Minibinder design against a Croceibacter sorting domain protein

The starting design was a helical minibinder of 63 residues, which lay with its first and third helices against strands and loops of the target. That target was a secretion system C-terminal sorting domain-containing protein from Croceibacter, possibly just one domain of it. Nothing was tested at the bench: all structures and effects on binding are model predictions.

Target sequence: MKKYLLILLVFAAFQISAQTTYTIQWNTSVGDNASLTVELGDTVEWDWNGGFHDVVSDAGSQQSFQSQQTSDSDFVFSVLFDELGTNDYRCTIHPSSMNGTITVVETLSTQDKFRLNLNSYPNPVQDELTITSLLKISKIEVFSMLGKKVLTTQAGSVNMTNIKMGGLQNGLYFVNVTSESGETSVLRVMKK

Starting design: MSEETREMIRSVIREKRLYLEAGQPEEALEYLEEKREEFARNGAEAQYNILEEQLLKRVRRQQ

Backbone model:
């Protein structure tokens, strides 16, 4: 009797937590974090955190969008994606370092949302690896090429976390990331 | 946001698109405005405001 009551409460909690707004920290170090795969009807926000920038869709993009040009570090530009397909875009001031692609699909499984929008930097890493995720992270495990687990970290329900890798030998590592809802995905990271 | 709310948003997007594909951009806007309260009831007013702004720009361009 009590076991089934707890199961019902857990199911109700999961129905509330889906996220439809994704935030990109918009600066010259954005790298791969400028690119996302989202569902029709999802919103992407570009959040300025220093520097003079804009967000402008390229001519071949499915959706046309253009922000104002500004250096206001509190500025946020938002686009709701209401057409399927790809949207290449850039900062017109820093086009080489600030560009990306928003890909819009009809639906994604939760596993695909996790896998396609999980990123890490820098690669190669010397001391500290940053991992970013659209889903909340619960656990990170680092494995050597031989399959030995060399680090494990419990993340506190966050979309961004750092891992100290400075004590590891140089070489290739596999970083297994687990979301709070149990999705798993693996990143390849070079330690130097 | 619940999956039910996400499905409502997608449904509104698809219906709005049908008006636009039929060359009826003002009807698309009227349809979207009829949905304002439904978006608000589902905690999606921010999404409504973005959709409305984007649609207004499209309607003005097609004028």
């Amino acid at each position: 009797m009590k076991k089934y009551l707890l199961i019902l409460l857990v199911f109700a909690a999961f129905q509330i937590s889906a996220q439809t707004t994704y935030t990109i920290q918009w600066n010259t170090s954005v790298g791969d974090n400028a690119s996302l795969t989202v569902e029709l009807g999802d919103t992407v926000e570009w959040d300025w955190n220093g520097g003079f920038h804009d967000v402008v869709s390229d001519a071949g993009s499915q959706q046309s969008f253009q922000s104002q040009q500004t250096s206001d570090s509190d500025f946020v530009f938002s686009v709701l994606f209401d057409e399927l397909g790809t949207n290449d875009y850039r900062c017109t001031i820093h086009p080489s370092s600030m560009n990306g692609t928003i890909t819009v699909v009809e639906t994604l499984s939760t596993q695909d949302k996790f896998r396609l929008n999980l990123n890490s930097y820098p690669n190669p890493v010397q001391d500290e690896l940053t991992i970013t995720s659209l889903l909340k992270i619960s656990k990170i495990e680092v494995f050597s090429m031989l399959g030995k687990k060399v680090l494990t970290t419990q993340a506190g329900s966050v979309n961004m976390t750092n891992i100290k890798m400075g004590g590891l030998q140089n070489g290739l590592y596999f970083v297994n990331v687990t979301s709070e809802s149990g999705e798993t995905s693996v990143l390849r990271v070079m330690k130097k | 946001m619940s999956e039910e709310t996400r499905e409502m948003i997608r449904s509104v997007i698809r219906e709005k698109r049908l008006y636009l594909e039929a060359g009826q951009p003002e009807e698309a806007l009227e349809y979207l405005e009829e949905k304002r309260e439904e978006f608000a009831r589902n905690g999606a007013e921010a999404q409504y405001n973005i959709l409305e702004e984007q649609l207004l720009k499209r309607v003005r361009r097609q004028q």

On the binder's first helix, R6 formed salt bridges with the target's E39 and D42, R10 with E39, R14 with E106 and K16 with D82. Between them, I13 rested on the target's L40 and D82. On the third helix, Q47, I50 and L51 gathered around the target's L80, Q54 hydrogen-bonded to its backbone, and R58 paired with the target's E83. All mutations below were in the binder.

1. I13→A + K16→P. This candidate was expected to be a much weaker binder than the start, and could not be placed reliably on the target. Alanine offers little to cover the target's L40, while proline gives up the salt bridge to D82 and tends to break helices. Either could have been responsible.

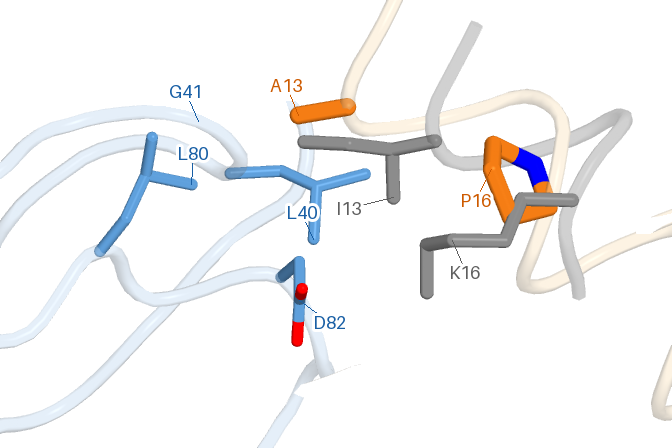
I13→A + K16→P near the target's L40, G41, L80 and D82, with old side chains gray, new ones orange and target residues blue. Dashes in these pictures mark polar contacts in a single prediction; a bond that most other predictions lack is treated as absent in the text.

2. E3→D + I13→M. Much weaker binding was predicted, again without a dependable pose. The binder's E3 had no steady contact with the target, so suspicion fell on position 13, where flexible methionine may have fitted the target's L40 and D82 less well than branched isoleucine.

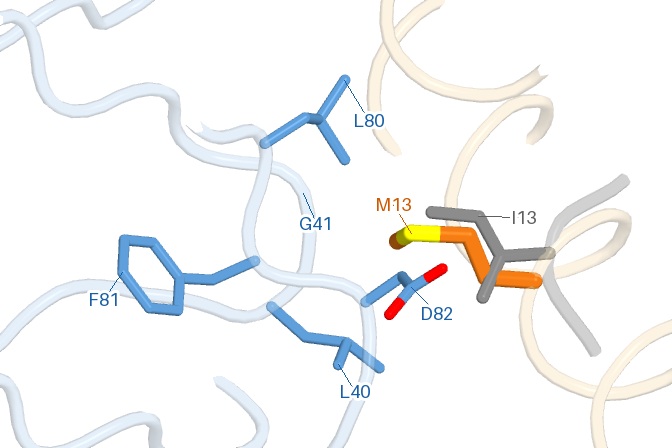
I13→M beside the target's L40, L80, F81 and D82.

3. I50→A + R58→K. The pair was expected to make a stronger binder, and became the best design so far. Alanine still touched the target's L80, lysine kept the salt bridge to E83, and the binder's Q54 gained a hydrogen bond to the target's D82. Less bulk may have let the third helix settle differently, but the two mutations were not separated.

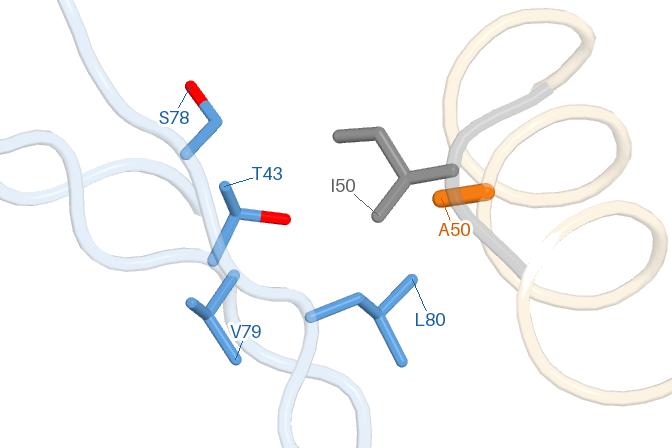
I50→A with the target's T43, S78, V79 and L80.

4. E21→D + Q54→N. Predicted binding strengthened again, and both mutations were kept. Position 21 made no steady contact in either form. N54 preserved the hydrogen bonds to the target's L80 backbone and D82, and now also nestled against D82, suggesting that the shorter amide suited the gap. The binder's K57 gained a hydrogen bond to the backbone of the target's S64, and K58 settled against E83, although R10 stopped resting on L40.

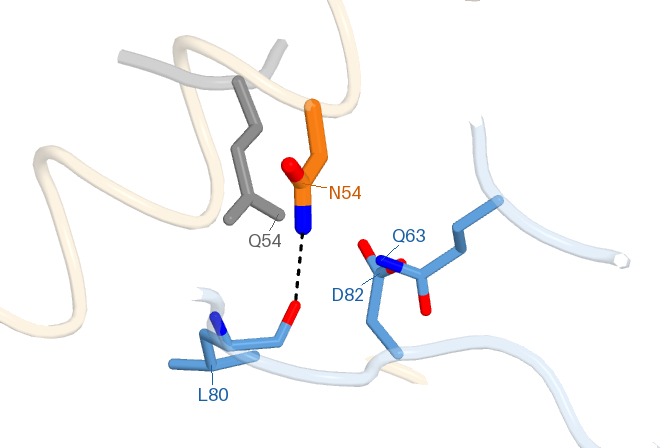
Q54→N among the target's Q63, L80 and D82.

5. L51→E + R61→Q. Compared with candidate 4, this was expected to be a far weaker binder, with no trustworthy pose. L51 had lain against the target's L80 and D82, so glutamate would put a negative charge beside both a hydrophobic side chain and another acid. That seemed the likelier cause, as R61 had only grazed the target's S64.

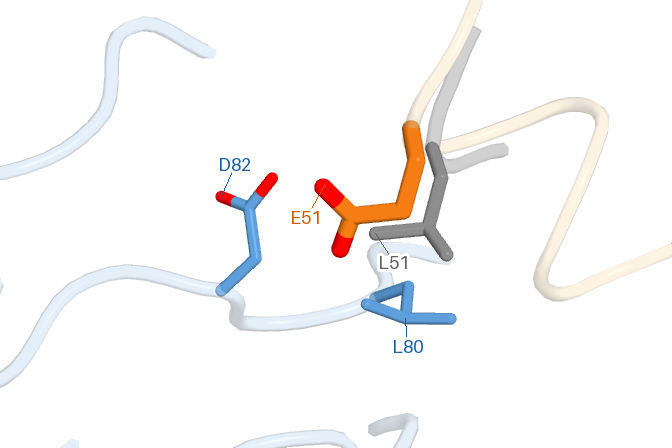
L51→E, laid onto the earlier design's pose, by the target's L80 and D82.

6. Q47→N + K58→R. The model predicted a much weaker binder and found no convincing placement. Arginine at 58 had already paired with the target's E83 in the starting design, which made Q47→N the more plausible cause. Asparagine may have been too short to reach the target's L80 as glutamine had.

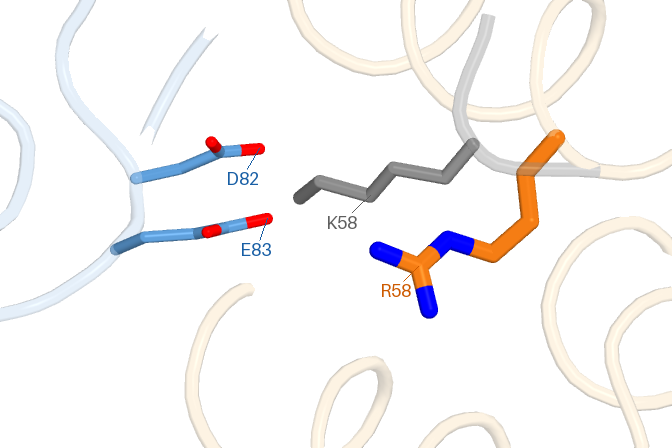
K58→R, laid onto the earlier design's pose, near the target's D82 and E83.

7. Q47→R + N54→L. A much weaker binder was expected from this combination. R47 stayed on the target's L80 and added a hydrogen bond to the G41 backbone. L54 touched the target's L80 and D82, but a hydrocarbon side chain could not keep asparagine's hydrogen bonds, which probably mattered more. The binder's M1 and K57 also lost hydrogen bonds to the target's S17 and S64, respectively.

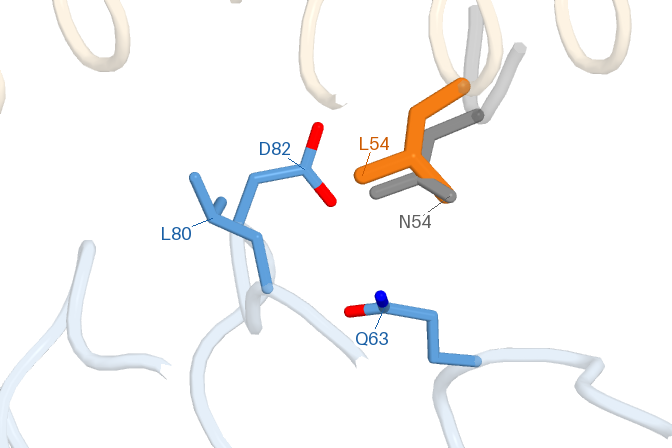
N54→L with the target's Q63, L80 and D82.

8. L51→I + R61→Q. This candidate was expected to be a stronger binder and replaced candidate 4 as the best design so far. I51 stayed on the target's L80 but left D82, while Q61 still only brushed S64. The binder's R10 switched its salt bridge from the target's E39 to E106, and K58 no longer lay snugly against E83. These shifts did not clearly explain the gain. However, R61→Q was evidently tolerated, which pointed to glutamate as the problem in candidate 5.

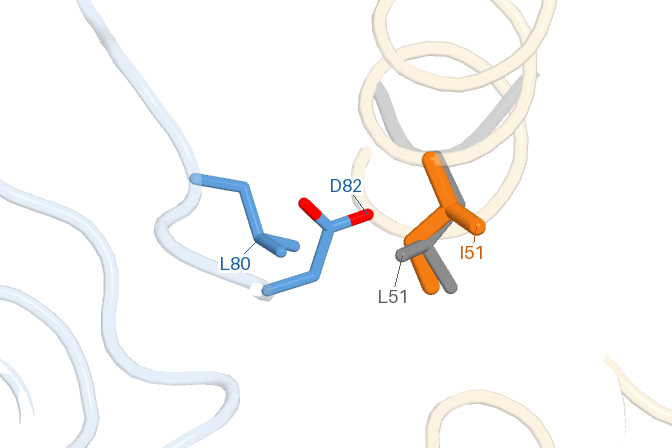
L51→I next to the target's L80 and D82.

9. R14→L + I51→E. Binding was predicted to be far weaker than for candidate 8, and the pose became uncertain. Leucine could not replace R14's salt bridge to the target's E106, and glutamate again stood where a hydrophobic residue had met L80. The result echoed candidate 5, so it said little about position 14 alone.

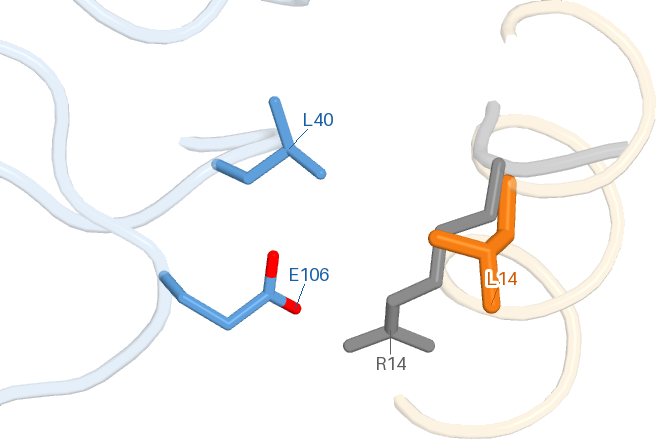
R14→L, laid onto the earlier design's pose, beside the target's L40 and E106.

10. R6→E + K16→F. These mutations gave what was expected to be a much weaker binder. E6 still touched the target's T20 but lost the salt bridges to E39 and D42, and F16 merely skimmed D82, the lysine's former partner. The binder's R10 swung from the target's E106 back to E39. Removing positive charge from such an acidic surface probably accounted for the drop.

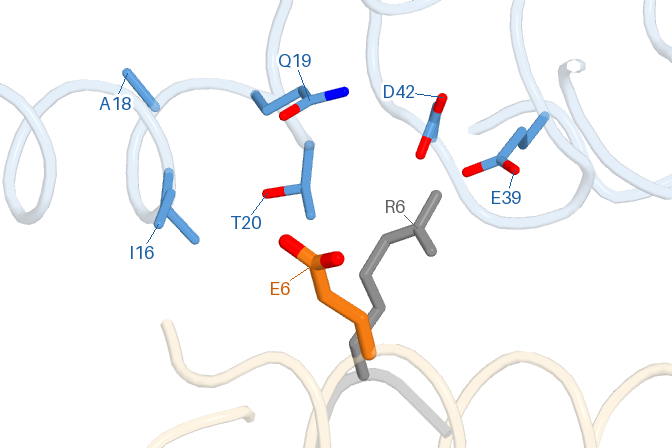
R6→E with the target's T20, E39 and D42.

11. E3→D + R10→L. The prediction was for a weaker binder. Position 3 only traded a glancing contact with the target's A18 for one with S17. L10 rested on the target's L40, but gave up arginine's salt bridge to E106 and its hydrogen bonds to the L40 and E106 backbones. Hydrophobic contact apparently did not repay that loss.

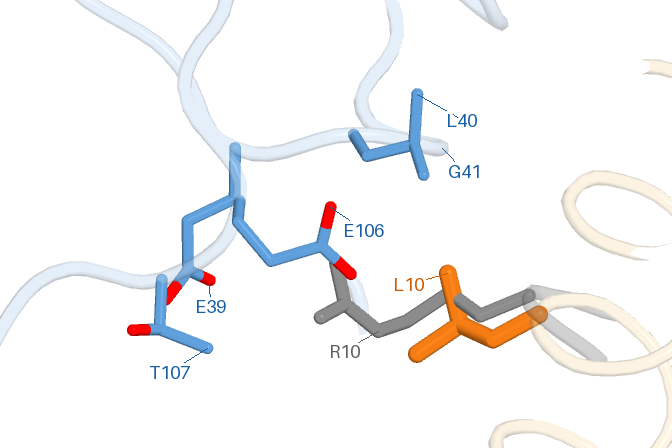
R10→L among the target's E39, L40, E106 and T107.

12. R6→Y + N54→D. This one was expected to be a far weaker binder. Y6 kept contact with the target's T20, but offered E39 and D42 neutral hydrogen bonds in place of salt bridges. D54 lost the amide's hydrogen bonds and brought negative charge close to the target's D82 and E83. Both mutations plausibly hurt, despite new packing of the binder's R17 on the target's L84 and K58 on E83.

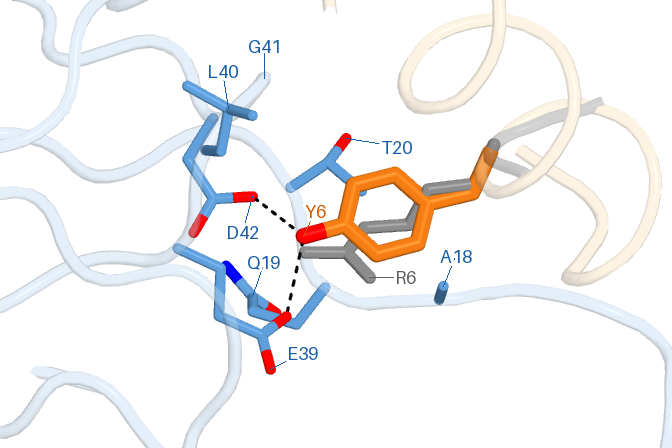
R6→Y near the target's T20, E39 and D42.

13. I13→L + K16→R. Though both swaps were conservative, a weaker binder was expected. L13 touched the target's L40 and D82 as before, and R16 added a salt bridge to E83 and a hydrogen bond to the D82 backbone. Meanwhile the binder's R10 abandoned the target's E106 and its backbone hydrogen bonds, pairing with E39 and lying against L40 and T107. That rearrangement may have outweighed the gains.

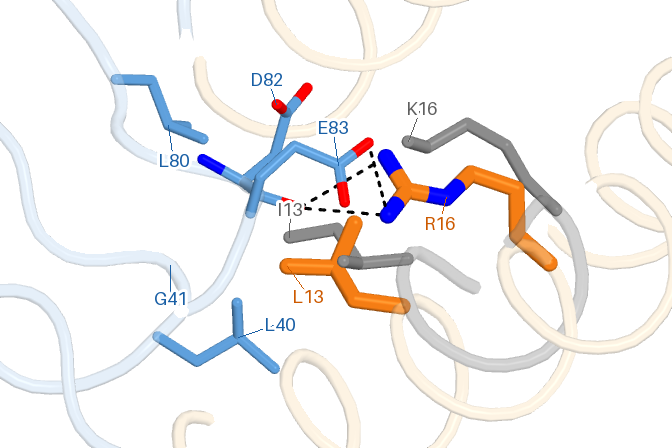
I13→L + K16→R with the target's L40, L80, D82 and E83.

14. I13→P + R14→V. The candidate was expected to be a much weaker binder, and no reliable pose emerged. Proline probably distorted the first helix where it met the target's L40 and D82, and valine had no charge to pair with E106.

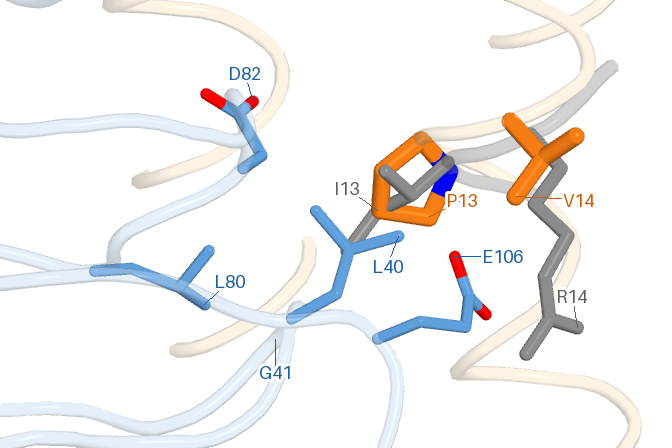
I13→P + R14→V, laid onto the earlier design's pose, by the target's L40, D82 and E106.

15. R14→K + A50→S. Expected binding was essentially unchanged, so candidate 8 stayed in place. K14 kept the salt bridge to the target's E106 and also touched L40, while S50 stayed against L80. The binder's R6 lost its salt bridge to the target's D42. Preserving the charge at 14 and the small size at 50 seemed sufficient.

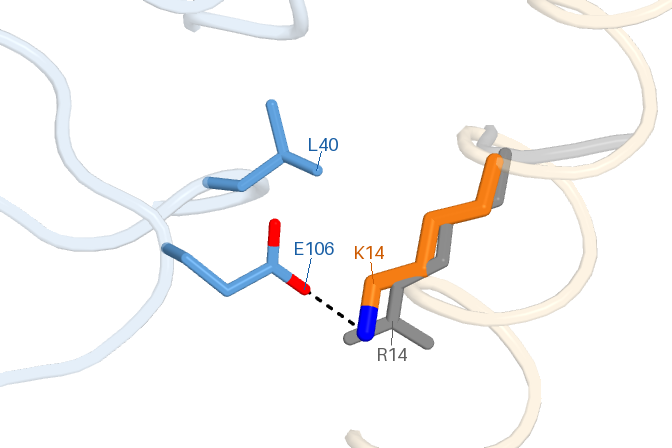
R14→K beside the target's L40 and E106.

The best design overall was candidate 8, carrying E21→D + I50→A + L51→I + Q54→N + R58→K + R61→Q. It had a confidently modelled interface and was expected to be a much stronger binder than the start.

Final design: MSEETREMIRSVIREKRLYLDAGQPEEALEYLEEKREEFARNGAEAQYNAIEENLLKKVRQQQ

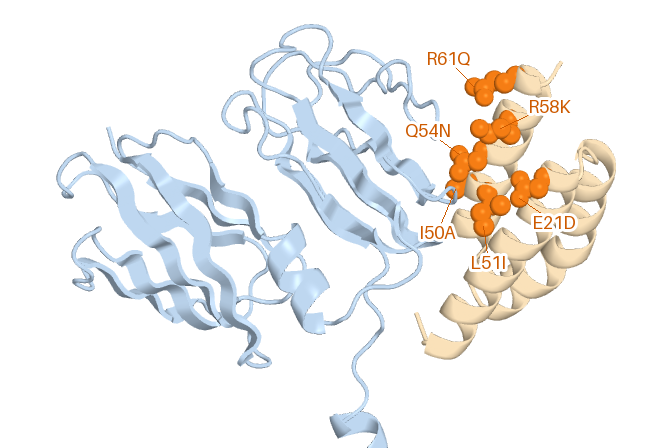
The final complex, with the target pale blue, the binder pale orange and side chains that differ from the start as orange spheres.

For this target, the predictions favored positive charges surrounding a small hydrophobic contact. On the binder's first helix, that meant R6 facing the target's E39 and D42, R10 and either R14 or K14 facing E106, K16 facing D82, and R17 facing E83. Isoleucine was preferred at 13, against the target's L40 and D82, since every candidate that replaced it fared worse. On the third helix, they favored Q47, a small residue at 50 and I51 around the target's L80, with N54 hydrogen-bonding to its backbone and to D82. K57 reached the target's S64 backbone, and K58 paired with E83.

The predictions argued against acids at binder positions 6, 51 and 54, uncharged replacements for the basic residues, leucine in place of the amide at 54, and proline within the first helix. Because mutations always came in pairs, each single-position preference remained an inference.